The target is a bacterial UVR domain-containing protein.

Target sequence: MSKDITPILEGWEYVPNEIVVRRIHGLDGRDKVQLRIDLGLMQMELDGRPDGQRPHGKESLLDYFEELLEEHIQRYGTDERFSLNADDLVELQREGIQYYHRYISLLHLGDYPRVIRDTERNLRLFDFVRQYAEDEDDKWAFDQYRPYVLMIRARAKGMLALERKEYTQALEAIREAIEEIEDFLREYVEEDSLEENNEIQVLREWAEQIERERPLTPRERLTRELEEAVRREEYEKAAKLRDQLRRLGTHED

Starting minibinder sequence: GRKFIVFFRNKEGIKPYTLGTEEQANEFLSAAAEAIPDKKKLANFIAGTILKVKYYFILFGSDDEAEKRERIFRLLREELASLQ

Predicted structure:
């Protein structure tokens, strides 16, 4: 087998302003995801650590450090004096970036359950670093990505709900993510800056789109018909529609 | 259009910086250079910012702002190159 990747890339062009990804059937019988980058590609496993390695026999370095924390607590009865050193943080950040490339790729492919898995994994990473890194700059080097990861997770949760035509669940996933992003940002920025947050704006716009495009409820349909009847000066019809709306309201919930 | 806001930690705390114009991008780069005197750390931070901005605009941006975004990317890449 040649080591020249020309045949692998032939007909599969890199486009600088697009996400170009594909799922492939690997030689080991497992499907993989390939993300097209300039002059090459990133190949990642669908499950486990994206590079397929098992550091210290664990699925990930994060799993390994969480085990070290558990051993520390068993030995000393507390998590006091457990901390991550600079080398630990470099390796954890490198690993977190692998999961980032994978969940972006999987989001584009529509594999939303795996996006939720990988985004939650990186949120777990951010929580772990926030608690056990000593330097505030190191904590921020990870936590600065939290709004992004929350937005992507909400995108995946919302899309799963929409595939099942569960519009209320999609909107709830969006609302919960906005609240989590706001709670996070309030620790760092003034209230006025929250309205300028990228992730909140994206989520609000998407919620508005969902509201415009979802099927009308019986209440909404009657409301539209009432407005049309009033506009056309069909006032007997409008009164009947108003009565129907009142009856529908007594059965809400 | 859609703009990108970076929350960046400096000596005064964490502040928002908008990357919507070349002037704003230059303000961000100046603030980063002042706050991060280690050139390797600064280069890593700028490289990470380029990646965040790239995926954000690919996923959520609009094409009618593409030329403006490319000018911002060029400024970030030029600063990164000057550090290496």
């Amino acid at each position: 087998m040649s080591k020249d990747i020309t045949p692998i890339l032939e007909g599969w062009e890199y486009v600088p302003n697009e996400i170009v990804v594909r799922r492939i059937h690997g030689l080991d019988g497992r499907d993989k995801v390939q993300l097209r980058i300039d002059l090459g590609l990133m190949q990642m496993e669908l499950d486990g650590r994206p590079d397929g390695q098992r550091p210290h026999g664990k699925e990930s370095l994060l799993d390994y450090f969480e085990e070290l924390l558990e051993e520390h607590i068993q030995r000393y009865g507390t998590d006091e004096r457990f901390s991550l050193n600079a080398d630990d943080l470099v390796e954890l950040q490198r690993e977190g970036i692998q999961y980032y490339h994978r969940y972006i790729s999987l989001l584009h492919l529509g594999d939303y359950p795996r996006v939720i898995r990988d985004t939650e994994r990186n949120l777990r990473l951010f929580d772990f670093v926030r608690q056990y890194a000593e330097d505030e700059d190191d904590k921020w080097a990870f936590d600065q990505y939290r709004p992004y990861v929350l937005m992507i997770r909400a995108r995946a949760k919302g899309m799963l709900a929409l595939e099942r035509k569960e519009y209320t669940q999609a909107l709830e996933a969006i609302r919960e993510a906005i609240e989590e992003i706001e709670d996070f940002l309030r620790e760092y920025v003034e209230e006025d800056s929250l309205e300028e947050n990228n992730e909140i704006q994206v989520l609000r716009e998407w919620a508005e789109q969902i509201e415009r495009e979802r099927p009308l409820t019986p209440r909404e349909r009657l409301t539209r018909e009432l407005e049309e009847a009033v506009r056309r000066e069909e006032y007997e019809k409008a009164a009947k529609l108003r009565d129907q709306l009142r009856r529908l309201g007594t059965h809400e919930d | 259009g859609r703009k990108f806001i970076v929350f960046f930690r400096n000596k005064e705390g964490i502040k928002p910086y908008t990357l919507g114009t070349e002037e704003q991008a230059n303000e961000f780069l100046s603030a980063a250079a002042e706050a991060i005197p280690d050139k390797k750390k600064l280069a890593n931070f700028i490289a990470g910012t380029i990646l965040k901005v790239k995926y954000y605009f690919i996923l959520f941006g609009s094409d009618d702002e593409a030329e403006k975004r490319e000018r911002i990317f060029r400024l970030l890449r030029e600063e990164l190159a000057s550090l290496q």

All structures and effects on binding are computed predictions, presumably reasonable but not measured.

## Design 1: Tyr55Asn

Binder Tyr55, in helix 2, lies against target Ile19, Tyr100, His101 and Ile104 and hydrogen-bonds to His101. With Tyr55Asn, predicted affinity falls, and the starting sequence remains the baseline. The variant cannot be placed reliably on the target, so its contacts are unknown. Asparagine is probably too small and polar to cover this largely hydrophobic patch.

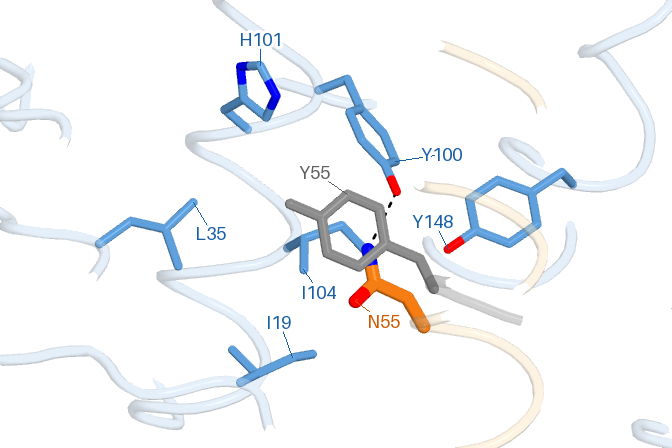
Tyr55Asn, with the old side chain in gray, the new one in orange and target residues, including Ile19, Tyr100, His101 and Ile104, in blue. Each close-up shows one of several predicted models, with close polar atoms joined by dashes; the text goes by what most predictions agree on, which may be fewer bonds.

## Design 2: Lys52Tyr

Lys52Tyr replaces a helix 2 lysine that rests against target Tyr145 and Tyr148. Predicted affinity rises sharply, and this design becomes the baseline. The tyrosine keeps these neighbours and also reaches target Tyr100, although binder Phe7 no longer rests on target Trp140. A broad aromatic ring likely suits this cluster of tyrosines better than a flexible, charged chain.

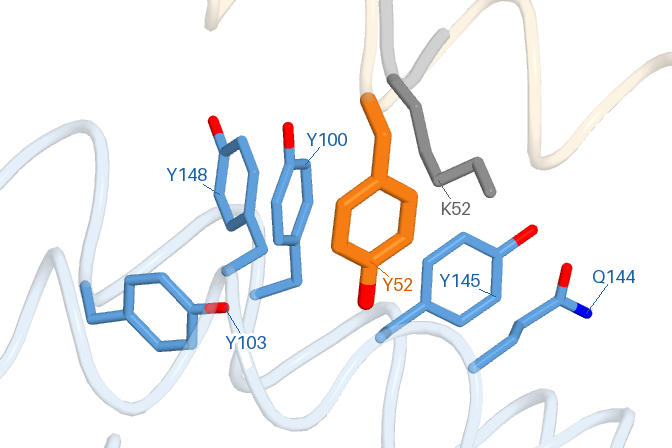
Lys52Tyr with target Tyr100, Tyr145 and Tyr148.

## Design 3: Phe60Lys

Binder Phe60, in helix 2, contacts target Met151, Ile152 and Val202. The Phe60Lys design scores far below the baseline and is set aside. The lysine forms a salt bridge with target Glu205 but gives up the hydrophobic contacts. The ion pair apparently cannot compensate for uncovering this nonpolar surface.

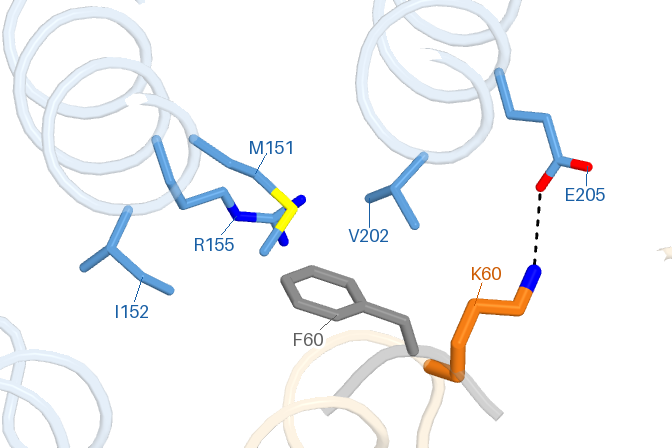
Phe60Lys with target Met151, Ile152, Val202 and Glu205.

## Design 4: Phe7Tyr

Phe7Tyr adds a hydroxyl to a strand 1 ring that, in the baseline, touches target Val189 and Ser193. The modelled interface improves, and the substitution is carried forward. Tyr7 contacts target Leu185 and Val189, hydrogen-bonds to Asn197 and makes a backbone hydrogen bond with Trp140. The hydroxyl probably supplies a polar anchor while the ring maintains hydrophobic contact.

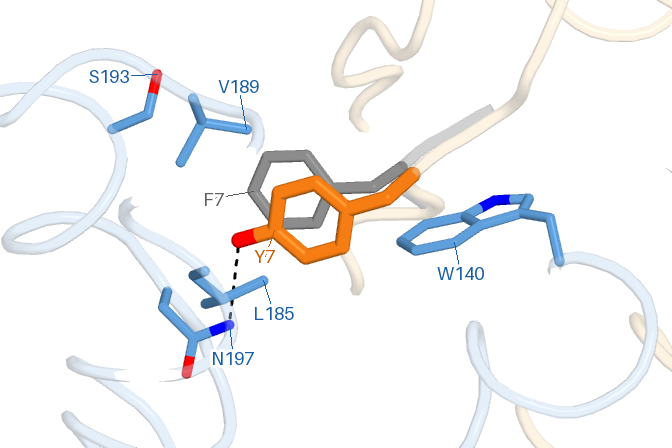
Phe7Tyr with target Trp140, Leu185, Val189 and Asn197.

## Design 5: Tyr52Phe, Lys54Arg, Ile58Leu, Phe60Pro

All four substitutions lie in binder helix 2. Tyr52 sits among target Tyr100, Tyr145 and Tyr148, and Lys54 grazes target Tyr14. Ile58 meets target Asn17, Glu18 and Ile19, while Phe60 covers target Met151, Ile152 and Val202.

Predicted affinity is much lower, so the baseline stands. Phe52, Arg54 and Leu58 keep their predecessors' neighbours, but Pro60 makes no lasting contact, and binder Arg2 loses its salt bridge with target Glu205. Proline, which removes the ring and can distort a helix, is the likeliest cause, though its effect is not isolated.

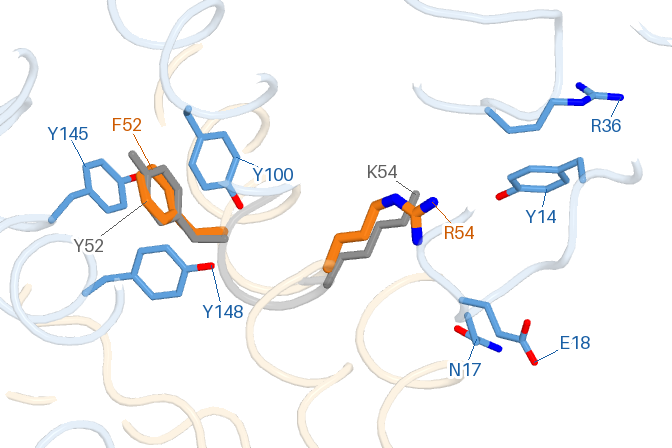
Tyr52Phe and Lys54Arg with target Tyr14, Tyr100, Tyr145 and Tyr148.

## Design 6: Ile14Val

Ile14Val shortens a strand 2 side chain lying against target Trp140 and Tyr188. Predicted affinity is essentially unchanged, and the baseline keeps isoleucine. Valine reaches the same rings, suggesting that the extra carbon contributes little.

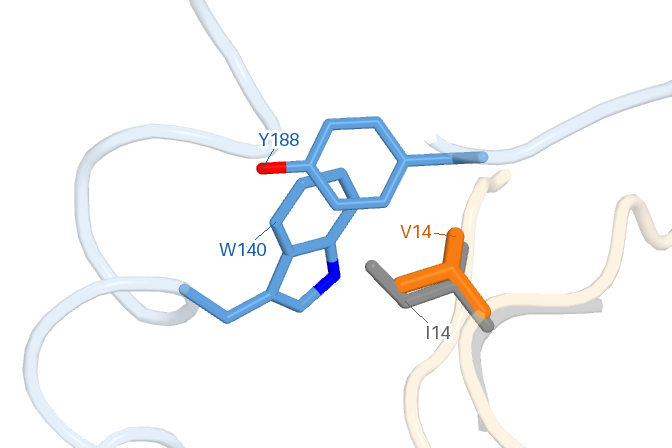
Ile14Val with target Trp140 and Tyr188.

## Design 7: Arg2Asp, Arg9Lys, Pro16Ile, Leu59Phe

Binder Arg2, in a loop, touches target Val202 and pairs with Glu205. Binder Arg9, in strand 1, pairs with target Asp137 and contacts Glu136 and Trp140. Pro16 in strand 2 brushes target Ser193, and Leu59 in helix 2 meets target Ile19 and Leu107.

With the four substitutions, the modelled interface deteriorates, and none is kept. Ile16 reaches target Val189 and Phe59 adds target Ile104 and His108, but Asp2 disengages and Lys9 retains only target Trp140. Losing the salt bridges to acidic target residues plausibly outweighs the added packing.

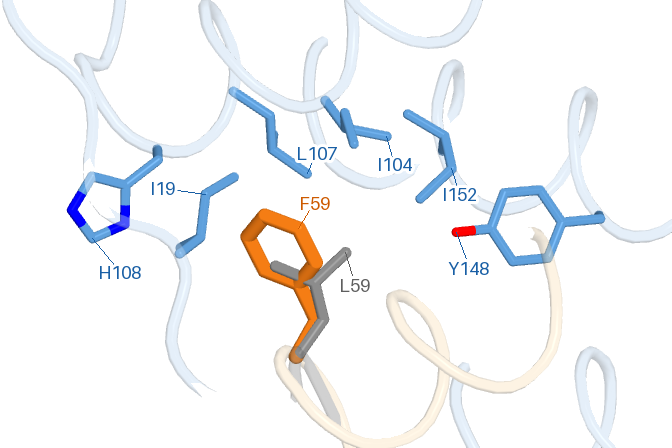
Leu59Phe with target Ile19, Ile104, Leu107 and His108.

## Design 8: Phe45Gln

Binder Phe45, in helix 2, makes only glancing contact with target Gln144 and Tyr145. Phe45Gln scores about level with the baseline and is not adopted. The glutamine hydrogen-bonds to target Gln144, and binder Glu70 gains a hydrogen bond to target Asn17. These bonds may offer little advantage over bonds to water.

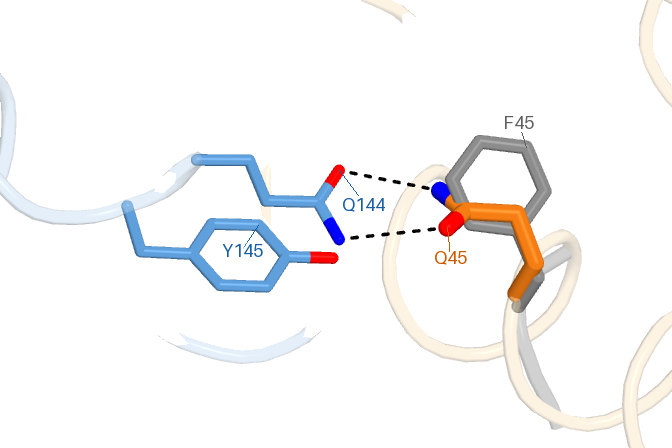
Phe45Gln with target Gln144 and Tyr145.

## Design 9: Phe8Leu

Phe8Leu alters a strand 1 residue that only skims target Trp140. Predicted affinity holds steady, and the baseline is retained. Leu8 has no persistent target contact. Contacts shift around binder Tyr7 and Tyr52 without evident net effect, so position 8 appears peripheral.

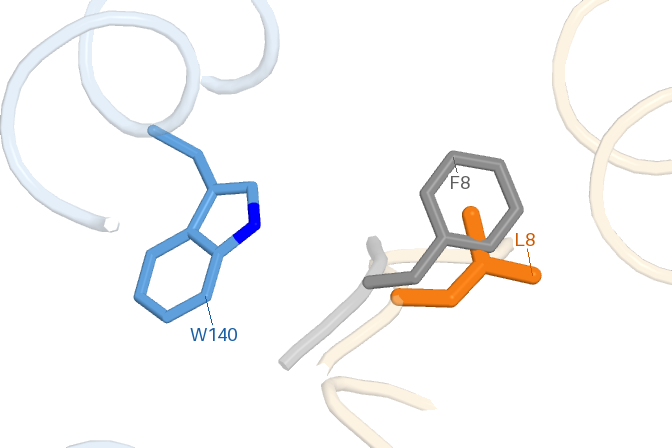
Phe8Leu with target Trp140.

## Design 10: Phe60Trp

Phe60Trp enlarges the helix 2 ring facing target Met151, Ile152 and Val202. The design scores about the same as the baseline, which keeps phenylalanine. Tryptophan covers the same residues, while binder Leu59 loses contact with target Leu107. The patch seems to accept a larger aromatic group without rewarding it.

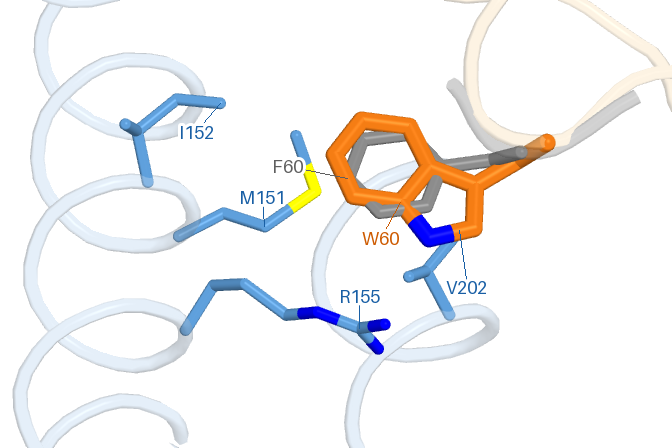
Phe60Trp with target Met151, Ile152 and Val202.

## Design 11: Tyr7Trp, Arg9Leu, Ile14Val, Tyr52Trp

On the binder's strands, Tyr7 hydrogen-bonds to target Asn197, Arg9 pairs with target Asp137, and Ile14 touches target Trp140 and Tyr188. In helix 2, Tyr52 occupies the target's tyrosine cluster.

Predicted affinity falls steeply with this combination, which is dropped. Trp7 lacks the Asn197 bond, Leu9 cannot form the salt bridge, and Trp52 misses target Tyr100. Since Ile14Val is neutral alone, the cost probably lies among the other three substitutions, in unknown proportions.

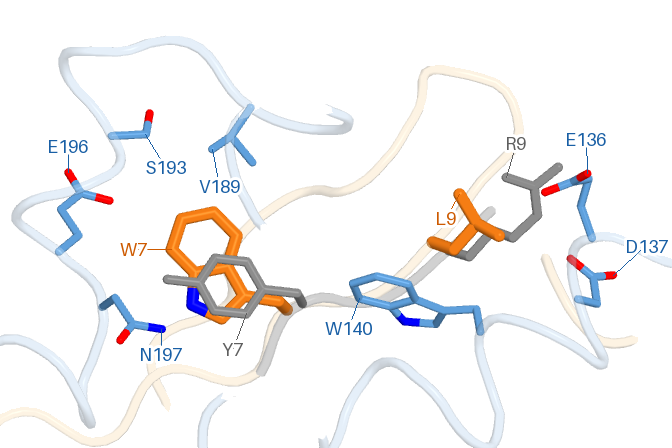
Tyr7Trp and Arg9Leu with target Glu136, Asp137, Trp140, Val189 and Asn197.

## Design 12: Tyr52Leu

Tyr52Leu removes the helix 2 ring that contacts target Tyr100, Tyr145 and Tyr148. The modelled interface deteriorates greatly, and tyrosine stays. Leucine touches the same residues, so the contacts alone do not explain the result. Together with the comparison to lysine, it suggests that the flat ring, its hydroxyl or both matter here.

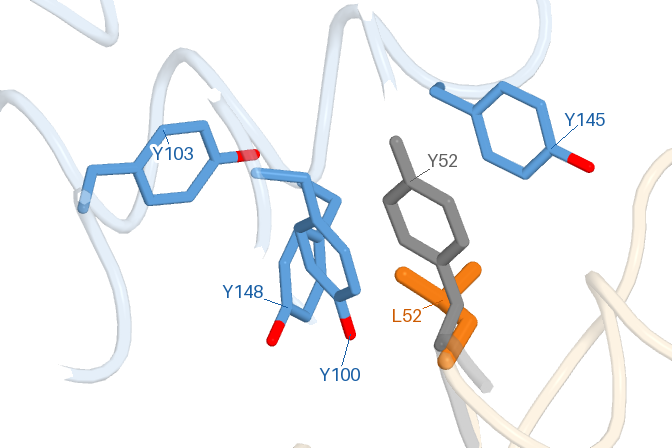
Tyr52Leu with target Tyr100, Tyr145 and Tyr148.

## Design 13: Arg2Phe, Tyr7Phe, Tyr56Leu, Ile58Leu

The binder's loop residue Arg2 pairs with target Glu205, and its strand residue Tyr7 bonds to target Asn197. In helix 2, Tyr56 contacts target Tyr148, Asn198 and Val202, and Ile58 lies along the target loop from Asn17 to Ile19.

This design scores far below the baseline and is discarded. Phe2 loses the salt bridge, Phe7 the hydrogen bonds and Leu56 the contact with target Val202, whereas Leu58 keeps the same neighbours. Reversing the favorable substitution of design 4 probably contributes, and the changes at positions 2 and 56 may add to the cost.

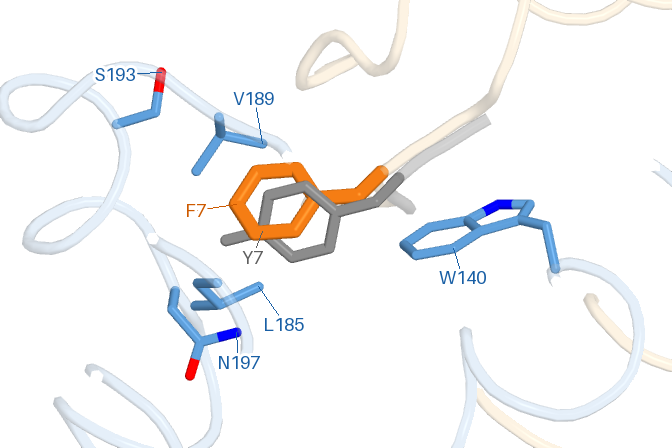
Tyr7Phe with target Trp140, Leu185, Val189 and Asn197.

## Design 14: Tyr7Gln, Phe45Leu, Gly48Lys, Tyr52Leu

Binder Tyr7, in strand 1, contacts target Leu185, Val189 and Asn197. In helix 2, Phe45 and Gly48 lightly touch target Tyr145, and Tyr52 sits in the target's tyrosine cluster.

Predicted affinity is far lower, and the baseline is unchanged. Gln7 engages only target Trp140, Leu45 remains marginal, Lys48 reaches target Ile97 and Tyr145, and Leu52 stays in the cluster. Tyr52Leu is very costly alone and could account for the result, although losing the ring at position 7 may also matter.

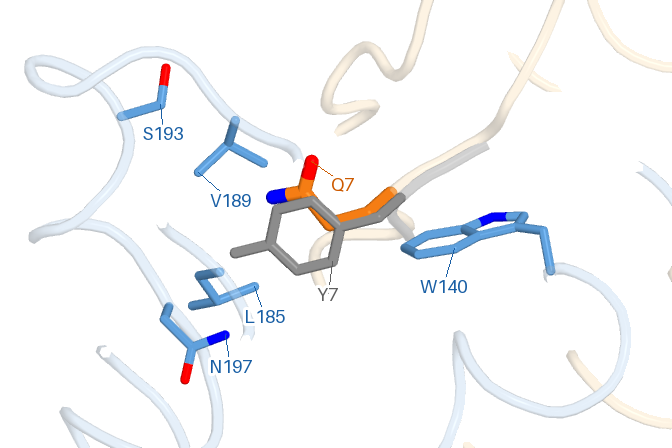
Tyr7Gln with target Trp140, Leu185, Val189 and Asn197.

## Design 15: Phe8Leu, Tyr55Phe, Tyr56Glu, Phe60Trp

Binder Phe8, in strand 1, grazes target Trp140. Along helix 2, Tyr55 contacts target Ile19, Tyr100 and Ile104; Tyr56 meets target Tyr148, Asn198 and Val202; and Phe60 covers the patch around target Met151.

Predicted affinity falls, and the set is not retained. Leu8 makes no stable contact, while Phe55 and Trp60 preserve their predecessors' packing. Glu56 hydrogen-bonds to target Asn198 but loses Val202 and brings a negative charge close to target Glu199. Because Phe8Leu and Phe60Trp are each neutral alone, the glutamate is the leading suspect, though Tyr55Phe cannot be excluded.

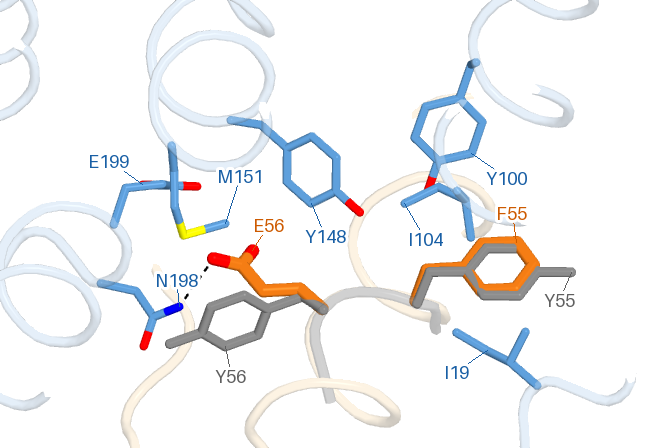
Tyr55Phe and Tyr56Glu with target Ile19, Tyr100, Tyr148, Asn198 and Glu199.

## Design 16: Phe8Leu, Phe45Gln, Tyr56Phe, Phe73Leu

Binder Phe8 in strand 1 and Phe45 in helix 2 lie at the margins, beside target Trp140 and Gln144 respectively. Tyr56 in helix 2 contacts target Tyr148, Asn198 and Val202, while Phe73 in helix 3 has no consistent target partner.

Predicted affinity is higher, and all four substitutions enter the baseline. Phe56 adds target Met151 and Glu199 to its neighbours, Gln45 hydrogen-bonds to target Gln144, and binder Lys41 gains a salt bridge with target Asp138. Leu8 and Leu73 make little or no contact. Phe8Leu and Phe45Gln are individually neutral, so a better fit of the hydroxyl-free ring at position 56 is plausible, but Phe73Leu or a joint effect could also be responsible.

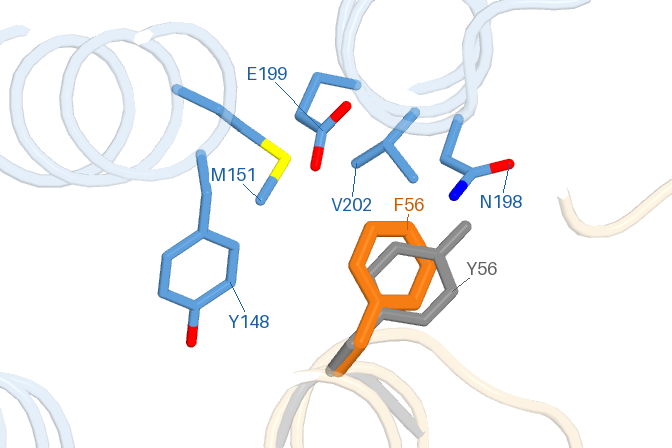
Tyr56Phe with target Tyr148, Met151, Asn198, Glu199 and Val202.

## Design 17: Lys3Met, Tyr7Arg, Phe60Met, Glu70Asp

Binder Lys3, in a loop, forms a salt bridge with target Glu196. Tyr7 in strand 1 contacts target Trp140, Leu185, Val189 and Asn197, Phe60 in helix 2 covers target Met151, Ile152 and Val202, and Glu70 in helix 3 hydrogen-bonds to target Asn17.

The design scores below the baseline and is not kept. Met3 loses the salt bridge, Met60 misses target Ile152, and Asp70 scarcely reaches target Asn17. Arg7 bonds to the backbone of target Ser193 but gives up Leu185 and Asn197. Several losses may add up, and none is isolated.

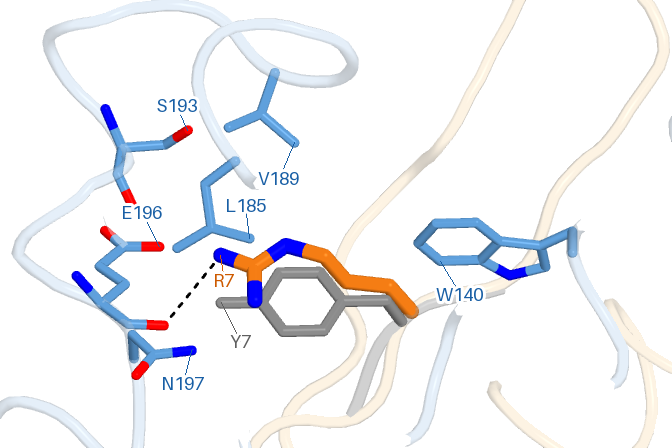
Tyr7Arg with target Trp140, Leu185, Val189, Ser193 and Asn197.

## Final design and target preferences

Design 16 is the best overall, with predicted affinity far higher than that of the starting sequence and a confidently modelled interface. It carries Phe7Tyr, Phe8Leu, Phe45Gln, Lys52Tyr, Tyr56Phe and Phe73Leu.

Final sequence: GRKFIVYLRNKEGIKPYTLGTEEQANEFLSAAAEAIPDKKKLANQIAGTILYVKYFFILFGSDDEAEKRERILRLLREELASLQ

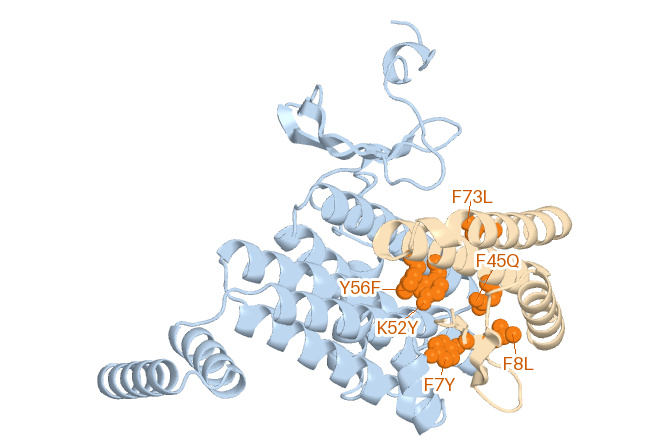
The final complex, with the target in pale blue, the binder in pale orange and side chains that differ from the start as orange spheres.

The predictions favor an aromatic face on binder helix 2. Position 52 prefers tyrosine to lysine or leucine beside target Tyr145 and Tyr148, and in the final model it also hydrogen-bonds to target Asn198 and Glu199. Position 55 favors a ring against target Ile19, Tyr100 and Ile104, and position 60 accepts phenylalanine or tryptophan over target Met151, Ile152 and Val202. Phenylalanine appears to suit position 56, on evidence from combined substitutions only. Binder Ile58 and Leu59 extend the nonpolar face to target Ile19.

On the strands, the predictions favor tyrosine at position 7, combining hydrophobic contact with a hydrogen bond to target Asn197, and isoleucine or valine at position 14. Basic residues at binder positions 2, 3 and 9 complement target Glu205, Glu196 and Asp137 respectively and seem worth keeping, although none is varied alone. Positions 8 and 45 tolerate the single substitutions tried.

The changes to avoid, according to the predictions, are those that replace the central aromatic rings with small, aliphatic or charged side chains, and probably also proline at position 60 or an acid beside target Glu199.